A tyrosine projected from a helix of the target, a neutral zinc metallopeptidase from Streptomyces, offering a nanobody both an aromatic face and a hydroxyl. Acidic side chains lay nearby.

Target: MFAILAATVLGAGGLAGTANADVEPPADEASVTAYIKKTIEDSAYPYWGNWLKSHNLQQAEPLYKIIQRGETYQDACDGTISSSDVPSAFYCPQDVRQDGVLYEGVLVFPVETMLAMQLGEVHGQYSEKAGEFTVATTVTHEMGHWVQDVLVYQKAEPPLKPGKHTELMADCFSGVWAAAKGEGALTVADFEAAVESRKKAGDTNFTEPDHHGTPQERANAWKIGFFGLSNSPGSYPENCIDEYWRS

Starting nanobody: QWQLVESGGGLVQAGGSLRLSCTASGFTVGKYRSGWYRQTAGNEREWVAFIRLEDRTNYADSVKGRFTISRDNAKNTVYLQMNSLKPEDTAVYYCATIKFSSRSGYGYEVYWGQGTPVTVSS

Predicted complex (target, then binder):
Amino acid sequence: MFAILAATVLGAGGLAGTANADVEPPADEASVTAYIKKTIEDSAYPYWGNWLKSHNLQQAEPLYKIIQRGETYQDACDGTISSSDVPSAFYCPQDVRQDGVLYEGVLVFPVETMLAMQLGEVHGQYSEKAGEFTVATTVTHEMGHWVQDVLVYQKAEPPLKPGKHTELMADCFSGVWAAAKGEGALTVADFEAAVESRKKAGDTNFTEPDHHGTPQERANAWKIGFFGLSNSPGSYPENCIDEYWRS
Amino acid sequence: QWQLVESGGGLVQAGGSLRLSCTASGFTVGKYRSGWYRQTAGNEREWVAFIRLEDRTNYADSVKGRFTISRDNAKNTVYLQMNSLKPEDTAVYYCATIKFSSRSGYGYEVYWGQGTPVTVSS
């Protein structure tokens, strides 16, 4: 067989010409994209859906957007345009309709930022403990904001006060989700990745009105979700509500 | 600048009805989540009702079936129809609109009206 290579290749669907409209994403970006989707669809949505149902609340569903390299996303909250490398994931609680379905807000995950977190660039700081579970913890933190929104509208809870309690409660909900994966599901490395991810998200400027909690407060919130409280041991969302909403 | 102005409060007999209005200026009310809260002296504000995208509504248990929240986008106005009023509905009623930030960490910004007093006599 000849290296008319050309011929063989090449006839195969215009390999040379396909450079083309559908550039393959880098393999590591495709991998983190799939991991985010799996975390949401196979684990976190089912967990929170079951919890809402067990409390006689309607099923709710946020939309999620993973911003791929070269894409932008304009959110419905304040019209901010985000690229695939904006510094953080976020939740926009403004309801949206897509394909006949009303979603309760949008979770937004910039793919380059999420990959950077997995590789150790966590909120502008290096983490040797970072890994896939750093991504999962960030994803489920944002889903914690979605749960907060659902509780305002369906459980008739008063709106959360602005400030660090909003963030600490979302950290706590991420810890609840992590514990619900079951005994032995997390390695020691996974647990360390989660805790360090919350520490690195912590603010060191305590005087700002938008203070997000100290590194220790963020890590402790996640652990309260994972382990519970001394007076209420176990991994229950009610511990997070009692500690950060009602207190 | 965003403003909310309530009207329609007053004195009413138990079993009666009132309709509160909340007119927005400086923004399009239909683009945001809006609601009603109420407050008695010495207490925190109590949530009453929300209206959100596509006029989907939620109510506190204490008012469900008696109160109806609605919106007229042409008048940029949110309403609270209060029927079968009870003395325990006596409060100052506040309209609120919630603005969301796309940046996490700030939570929600709540814009309040001045309040309109409602008294339900027995």
């Amino acid at each position: 067989m000849f290296a008319i290579l050309a011929a063989t290749v090449l006839g195969a669907g215009g390999l040379a010409g396909t450079a083309n409209a559908d550039v393959e994403p880098p393999a590591d970006e495709a991998s983190v994209t799939a991991y985010i989707k799996k975390t949401i669809e196979d684990s976190a949505y089912p967990y929170w859906g079951n919890w809402l149902k067990s409390h006689n609340l309607q099923q709710a569903e946020p939309l999620y957007k993973i911003i791929q390299r070269g894409e932008t996303y304009q959110d419905a909250c304040d019209g901010t345009i985000s690229s695939s490398d904006v510094p953080s994931a976020f939740y926009c609680p403004q309801d949206v309709r897509q394909d006949g379905v009303l979603y309760e807000g949008v979770l937004v995950f910039p793919v380059e930022t999420m990959l950077a977190m997995q590789l150790g660039e966590v909120h502008g700081q290096y983490s040797e403990k970072a890994g896939e579970f750093t991504v999962a913890t960030t994803v489920t933190h944002e889903m914690g904001h979605w749960v907060q929104d659902v509780l305002v509208y369906q459980k008739a809870e008063p709106p959360l006060k602005p400030g660090k309690h909003t963030e600490l409660m979302a950290d706590c909900f991420s810890g609840v989700w992590a514990a619900a994966k079951g005994e032995g599901a997390l390695t020691v490395a996974d647990f360390e990745a989660a805790v360090e991810s919350r520490k690195k998200a912590g603010d060191t400027n305590f005087t700002e009105p938008d203070h997000h909690g100290t590194p220790q407060e963020r890590a402790n919130a996640w652990k309260i979700g994972f382990f519970g409280l001394s007076n209420s041991p176990g991994s229950y969302p009610e511990n997070c509500i009692d500690e950060y909403w009602r207190s | 600048q965003w403003q909310l102005v309530e009207s329609g409060g007053g004195l009413v007999q138990a079993g009666g009805s009132l309709r509160l209005s909340c007119t927005a200026s400086g923004f399009t009310v239909g683009k945001y989540r809006s609601g009603w809260y109420r407050q008695t002296a010495g207490n925190e504000r109590e949530w009453v009702a929300f209206i959100r995208l596509e006029d989907r509504t939620n109510y506190a248990d204490s008012v469900k079936g008696r109160f109806t929240i609605s919106r007229d986008n042409a008048k940029n106005t949110v309403y609270l129809q209060m029927n079968s009023l009870k003395p325990e509905d006596t409060a100052v009623y506040y309209c609120a609109t919630i603005k969301f930030s796309s940046r996490s960490g700030y939570g929600y910004e709540v814009y309040w009206g001045q309040g309109t007093p409602v008294t339900v006599s027995s």

That target residue was Tyr153, flanked by Asp95, Glu104 and Asp149. Numbering runs sequentially along each chain, without an antibody scheme. All structures and outcomes below were computed predictions, not measurements.

## Candidate 1: CDR3 serines

With Ser102Gly and Ser104Tyr, predicted binding held. Glycine gave up a hydrogen bond to target Asp75, and position 104 lost its backbone bond to target His212. New packing of binder Arg103 against target Val86 and Phe90 may have compensated. The starting design remained the running best.

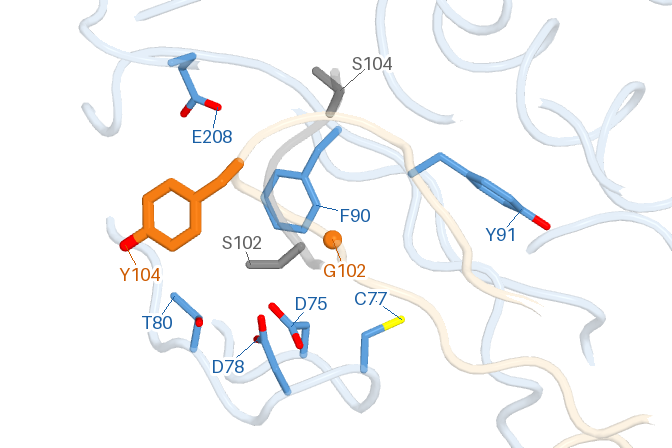
Ser102Gly and Ser104Tyr (old side chains gray, new orange), with target Asp75, Phe90 and Glu208 (blue). Dashes in these pictures mark polar contacts in a single prediction; some don't hold up in repeat predictions, and the text doesn't count them.

## Candidate 2: CDR3 aromatics

Once the binder carried Phe100Met and Tyr108His, its predicted affinity fell. Phe100 had rested against target Cys77, Pro93 and Gln94, whereas Tyr108 only grazed the target. Losing the phenyl ring was a plausible cause, but no reliable pose emerged to confirm it.

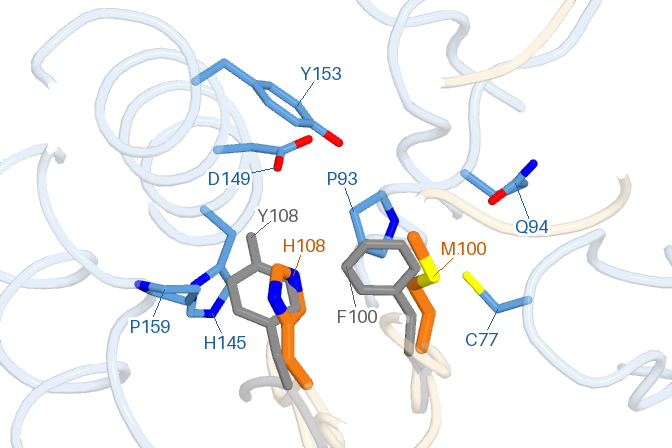
Phe100Met and Tyr108His, with target Cys77, Pro93 and Gln94.

## Candidate 3: positions 34 and 52

The model indicated that Ser34Asn in CDR1 and Arg52Asp in CDR2 weakened the interface. Ser34 had made no stable contact, but Arg52 had formed salt bridges with target Asp95 and Glu104. An aspartate there would probably be repelled, although the complex could not be placed with confidence.

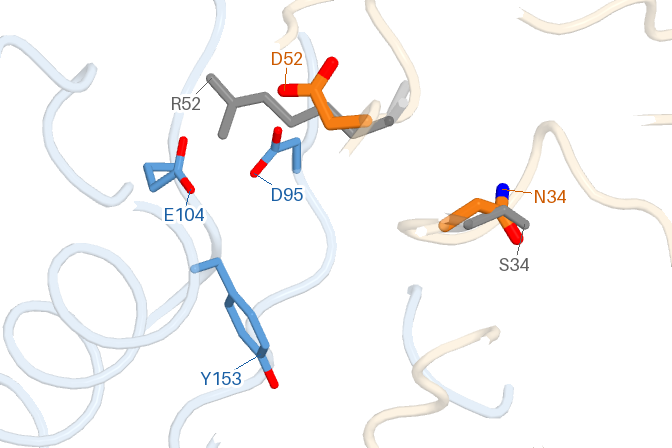
Arg52Asp and Ser34Asn, with target Asp95, Glu104 and Tyr153.

## Candidate 4: positions 50 and 54

Adding Phe50Tyr and Glu54Lys to CDR2 was expected to make binding weaker. Phe50 had lain against target Val152 and Tyr153, and Glu54 had paired with target Arg97. Lysine could turn that attraction into repulsion, but the new pose was too uncertain to interpret.

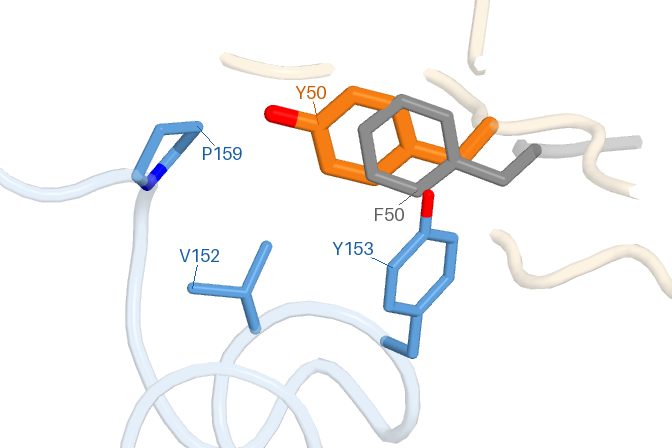
Phe50Tyr, with target Val152, Tyr153 and Pro159.

## Candidate 5: aspartates in CDR3

For Ser104Asp and Gly105Asp, computed binding stayed about level. The backbone bond to target His212 disappeared, and Asp105 pressed against target Glu167, where added packing may have offset the clash of like charges. Neither substitution was kept.

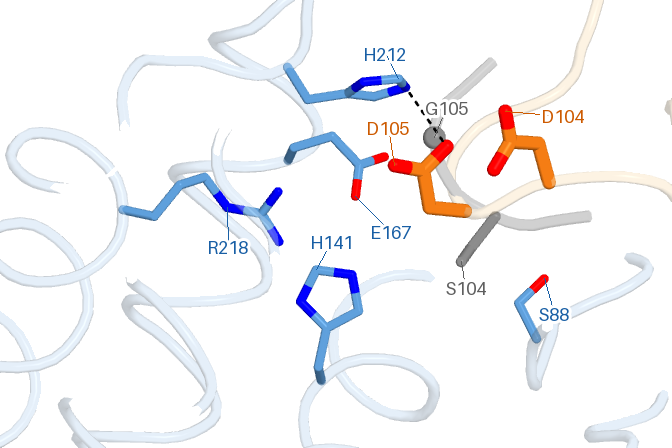
Gly105Asp and Ser104Asp, with target Glu167 and His212 and the old binder overlaid on the new pose.

## Candidate 6: positions 33 and 105

When the binder carried Arg33Trp in CDR1 and Gly105Ser in CDR3, its modelled affinity held steady. Arg33 had formed salt bridges with target Asp95 and Asp149 and hydrogen bonds with Tyr153 and the Pro93 backbone. Tryptophan instead covered Pro93 and Asp149, perhaps replacing polar attraction with broad packing. Ser105 found no lasting partner, and the running best was unchanged.

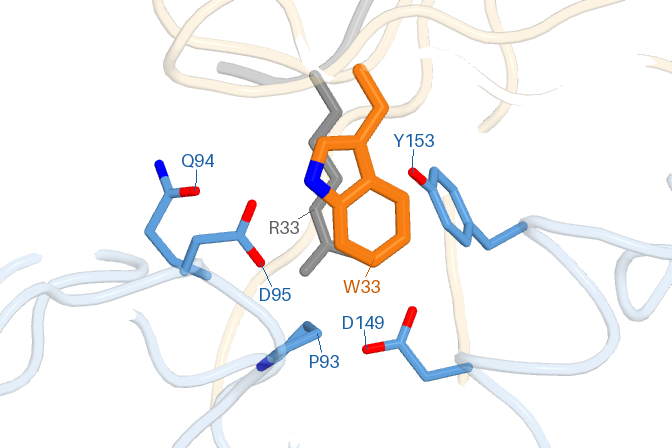
Arg33Trp, with target Pro93, Asp95, Asp149 and Tyr153.

## Candidate 7: positions 31 and 100

In the model, Lys31Asn in CDR1 and Phe100Lys in CDR3 weakened the interface. Lys31 had bonded to target Gln94 through backbone, a contact asparagine could in principle preserve. A charged lysine seemed less suited to the nonpolar target patch at Cys77 and Pro93, though no dependable pose was obtained.

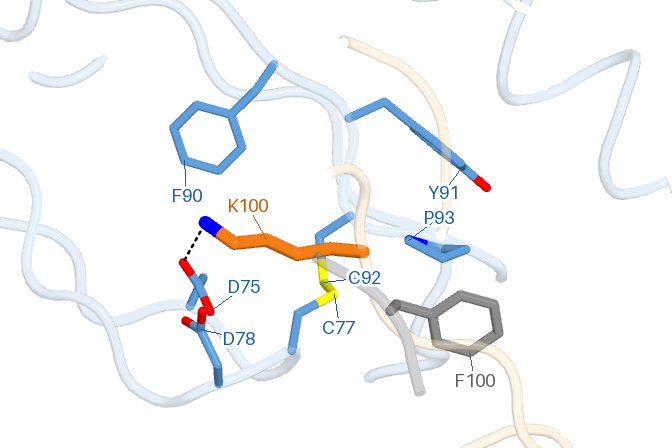
Phe100Lys, with target Cys77, Phe90 and Pro93.

## Candidate 8: positions 53 and 107

Adding Leu53Asn in CDR2 and Gly107Arg in CDR3 was predicted to make binding far tighter. Leucine had simply leaned on target Asp95 and Leu102, whereas asparagine met Gln94 and hydrogen-bonded to the Asp95 backbone. Where glycine had made no steady contact, Arg107 reached target Gly163 and bonded to the backbones of Asp210 and His211.

Both side chains thus engaged the target's main chain, and either could have driven the gain. This candidate became the running best.

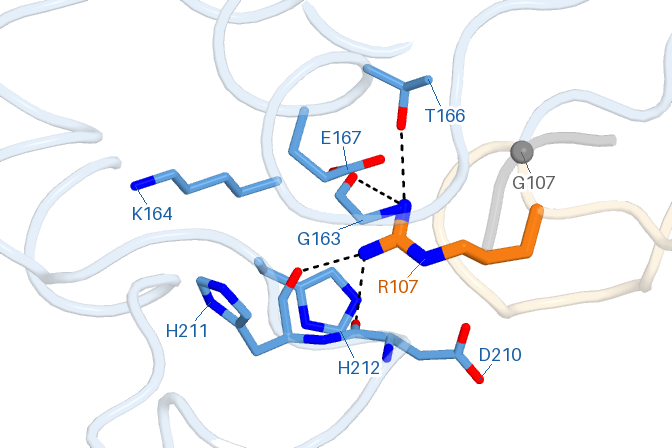
Gly107Arg, with target Gly163, Asp210 and His211.

## Candidate 9: positions 34 and 103

With Ser34Asn and Arg103His, predicted binding worsened. In CDR3, histidine kept arginine's contact with target Phe90, exchanged Val86 for Thr80 and bonded to Ser82. Asn34 made no stable contact, yet binder Arg52 lost a recently gained salt bridge to target Asp149, and CDR2 packing thinned. The harm may therefore have been indirect.

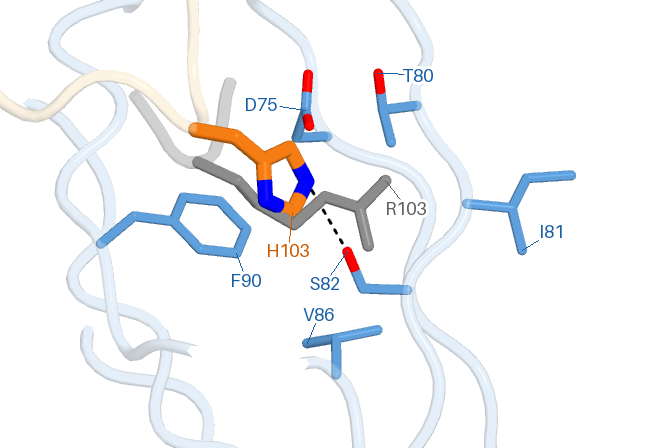
Arg103His, with target Thr80, Ser82 and Phe90.

## Candidate 10: positions 56 and 105

Once the binder carried Arg56Lys in CDR2 and Gly105Ala in CDR3, its computed affinity fell sharply. In the running best, Arg56 bridged target Asp95 and Glu104, touched Leu102 and hydrogen-bonded to Tyr153. Lysine retained only Glu104, suggesting that charge alone could not replace the branched guanidinium group. Alanine may also have disturbed its loop, since neighbouring Tyr106 lost a hydrogen bond to target Asp149.

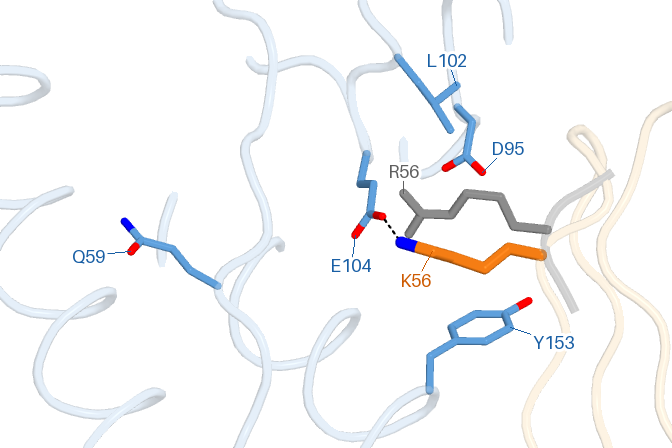
Arg56Lys, with target Asp95, Glu104 and Tyr153.

## Candidate 11: positions 52 and 103

According to the model, Arg52Ser and Arg103His greatly strengthened the interface. Serine surrendered salt bridges to target Asp95 and Asp149 but hydrogen-bonded to Asp95, while binder Arg56 gained packing and a backbone bond with target Tyr153. The smaller residue may have eased crowding among the binder's arginines.

His103 again bonded to target Ser82, this time keeping both Val86 and Phe90. Neither substitution was tested alone, and both passed into the new running best.

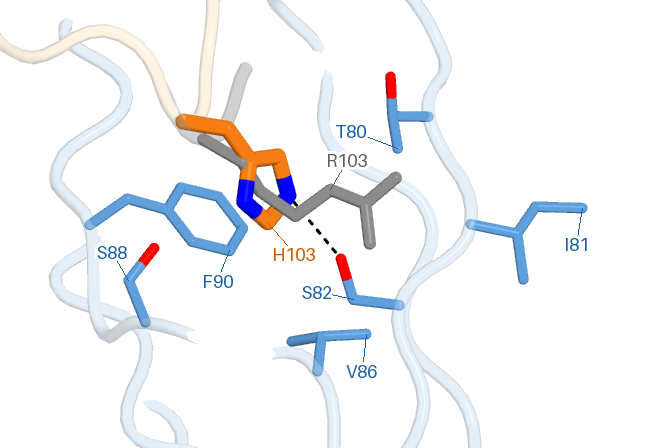
Arg103His, with target Ser82, Val86 and Phe90.

## Candidate 12: positions 33 and 108

Adding Arg33Met and Tyr108Val was expected to make binding far weaker. Methionine touched target Pro93 and Tyr153 but lacked arginine's salt bridge to Asp149 and its bond to the Pro93 backbone. Valine lost the hydrogen bond that Tyr108 by now made to the backbone of target Leu160. Binder Tyr106 also lost packing, so the damage probably spanned CDR1 and CDR3.

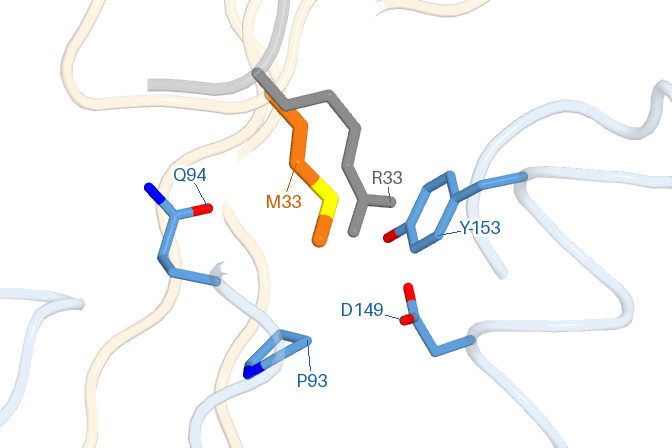
Arg33Met, with target Pro93, Asp149 and Tyr153.

## Candidate 13: aromatic exchanges

For Tyr32Phe in CDR1 and Phe50Trp in CDR2, modelled binding was essentially unchanged. Position 32 only brushed target Cys77 and Gln94 with either ring, and tryptophan lay against target Tyr153 as phenylalanine had. The larger ring apparently added little, and the pair was not retained.

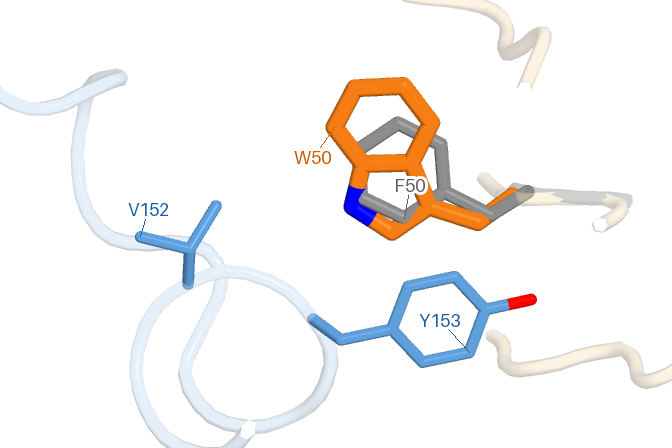
Phe50Trp, with target Val152 and Tyr153.

## Candidate 14: serine at 33, tyrosine at 105

When the binder carried Arg33Ser and Gly105Tyr, its predicted affinity dropped steeply. Serine seemed too short to reach arginine's target partners, Pro93, Asp149 and Tyr153. Tyr105 gained contact with target His212, but binder Arg56 and His103 lost their bonds to target Tyr153 and Ser82, respectively.

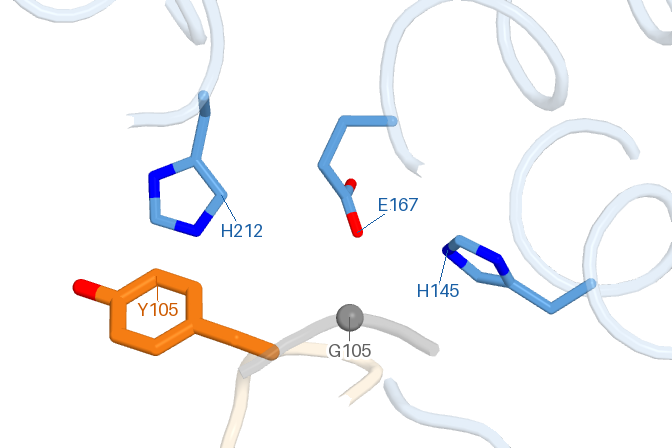
Gly105Tyr, with target His145, Glu167 and His212.

## Candidate 15: positions 107 and 108

The model indicated that Arg107Gly and Tyr108Pro severely weakened the interface. Arg107's bonds to the target backbone, by then at Gly163 and His211, vanished along with Tyr108's bond to target Leu160. Neither replacement had a side chain able to donate a hydrogen bond, and the pose shifted, suggesting that this stretch had anchored CDR3.

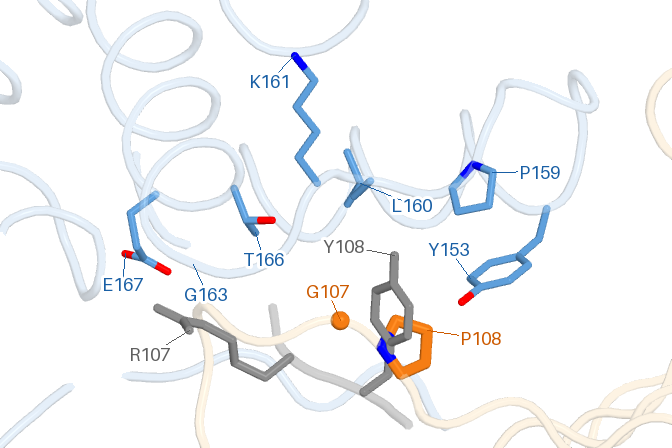
Arg107Gly and Tyr108Pro, with target Leu160 and Gly163.

## Candidate 16: positions 53 and 100

Adding Asn53Ala and Phe100Lys was predicted to make binding much weaker. Alanine removed the amide that had bonded to the backbone of target Asp95, and lysine replaced the ring covering target Cys77 and Pro93. Without a trustworthy pose, either explanation remained tentative.

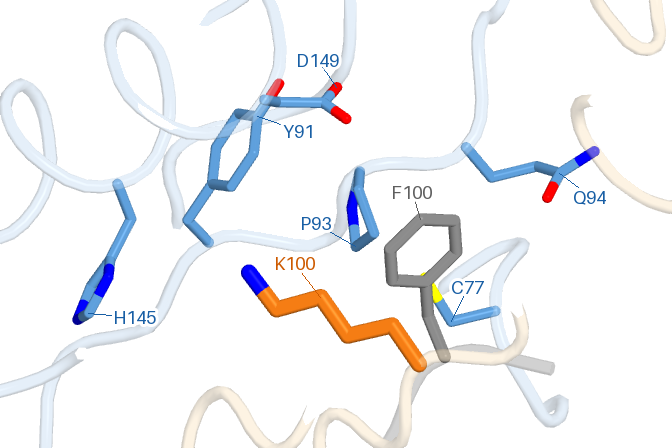
Phe100Lys, with target Cys77, Pro93 and Gln94.

## The resulting design

Candidate 11 was the best overall. It carried Arg52Ser, Leu53Asn, Arg103His and Gly107Arg, and its predicted binding far exceeded that of the starting nanobody.

Final nanobody: QWQLVESGGGLVQAGGSLRLSCTASGFTVGKYRSGWYRQTAGNEREWVAFISNEDRTNYADSVKGRFTISRDNAKNTVYLQMNSLKPEDTAVYYCATIKFSSHSGYRYEVYWGQGTPVTVSS

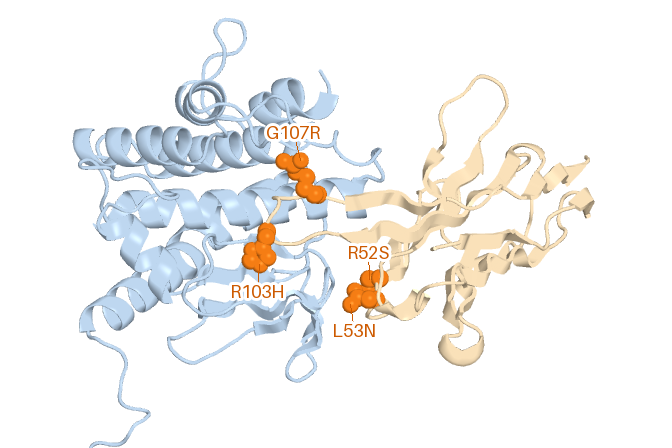
The final complex, with the target pale blue, the binder pale orange and the substituted side chains as orange spheres.

Around target Tyr153 and its acidic neighbours, the predictions favored selective placement of positive charge: binder Arg33 facing Asp149, and binder Arg56 spanning Asp95 and Glu104. Small polar side chains at binder positions 52 and 53 suited target Asp95, while binder Glu54 complemented target Arg97. Position 50 accepted phenylalanine or tryptophan.

In CDR3, they favored Phe100 over target Cys77 and Pro93, His103 beside target Ser82, and Tyr106 against target Asp149. The long hydrogen-bond donors Arg107 and Tyr108 reached the target's loop backbone.

The predictions argued against aspartate at binder position 52, lysine at 54 or 56, asparagine at 34, and removal of the ring at 100 or the donors at 107 and 108. At 33, designs with methionine or serine fared badly, although tryptophan was tolerated in the starting design. Because substitutions came in pairs, each of these preferences remained an inference.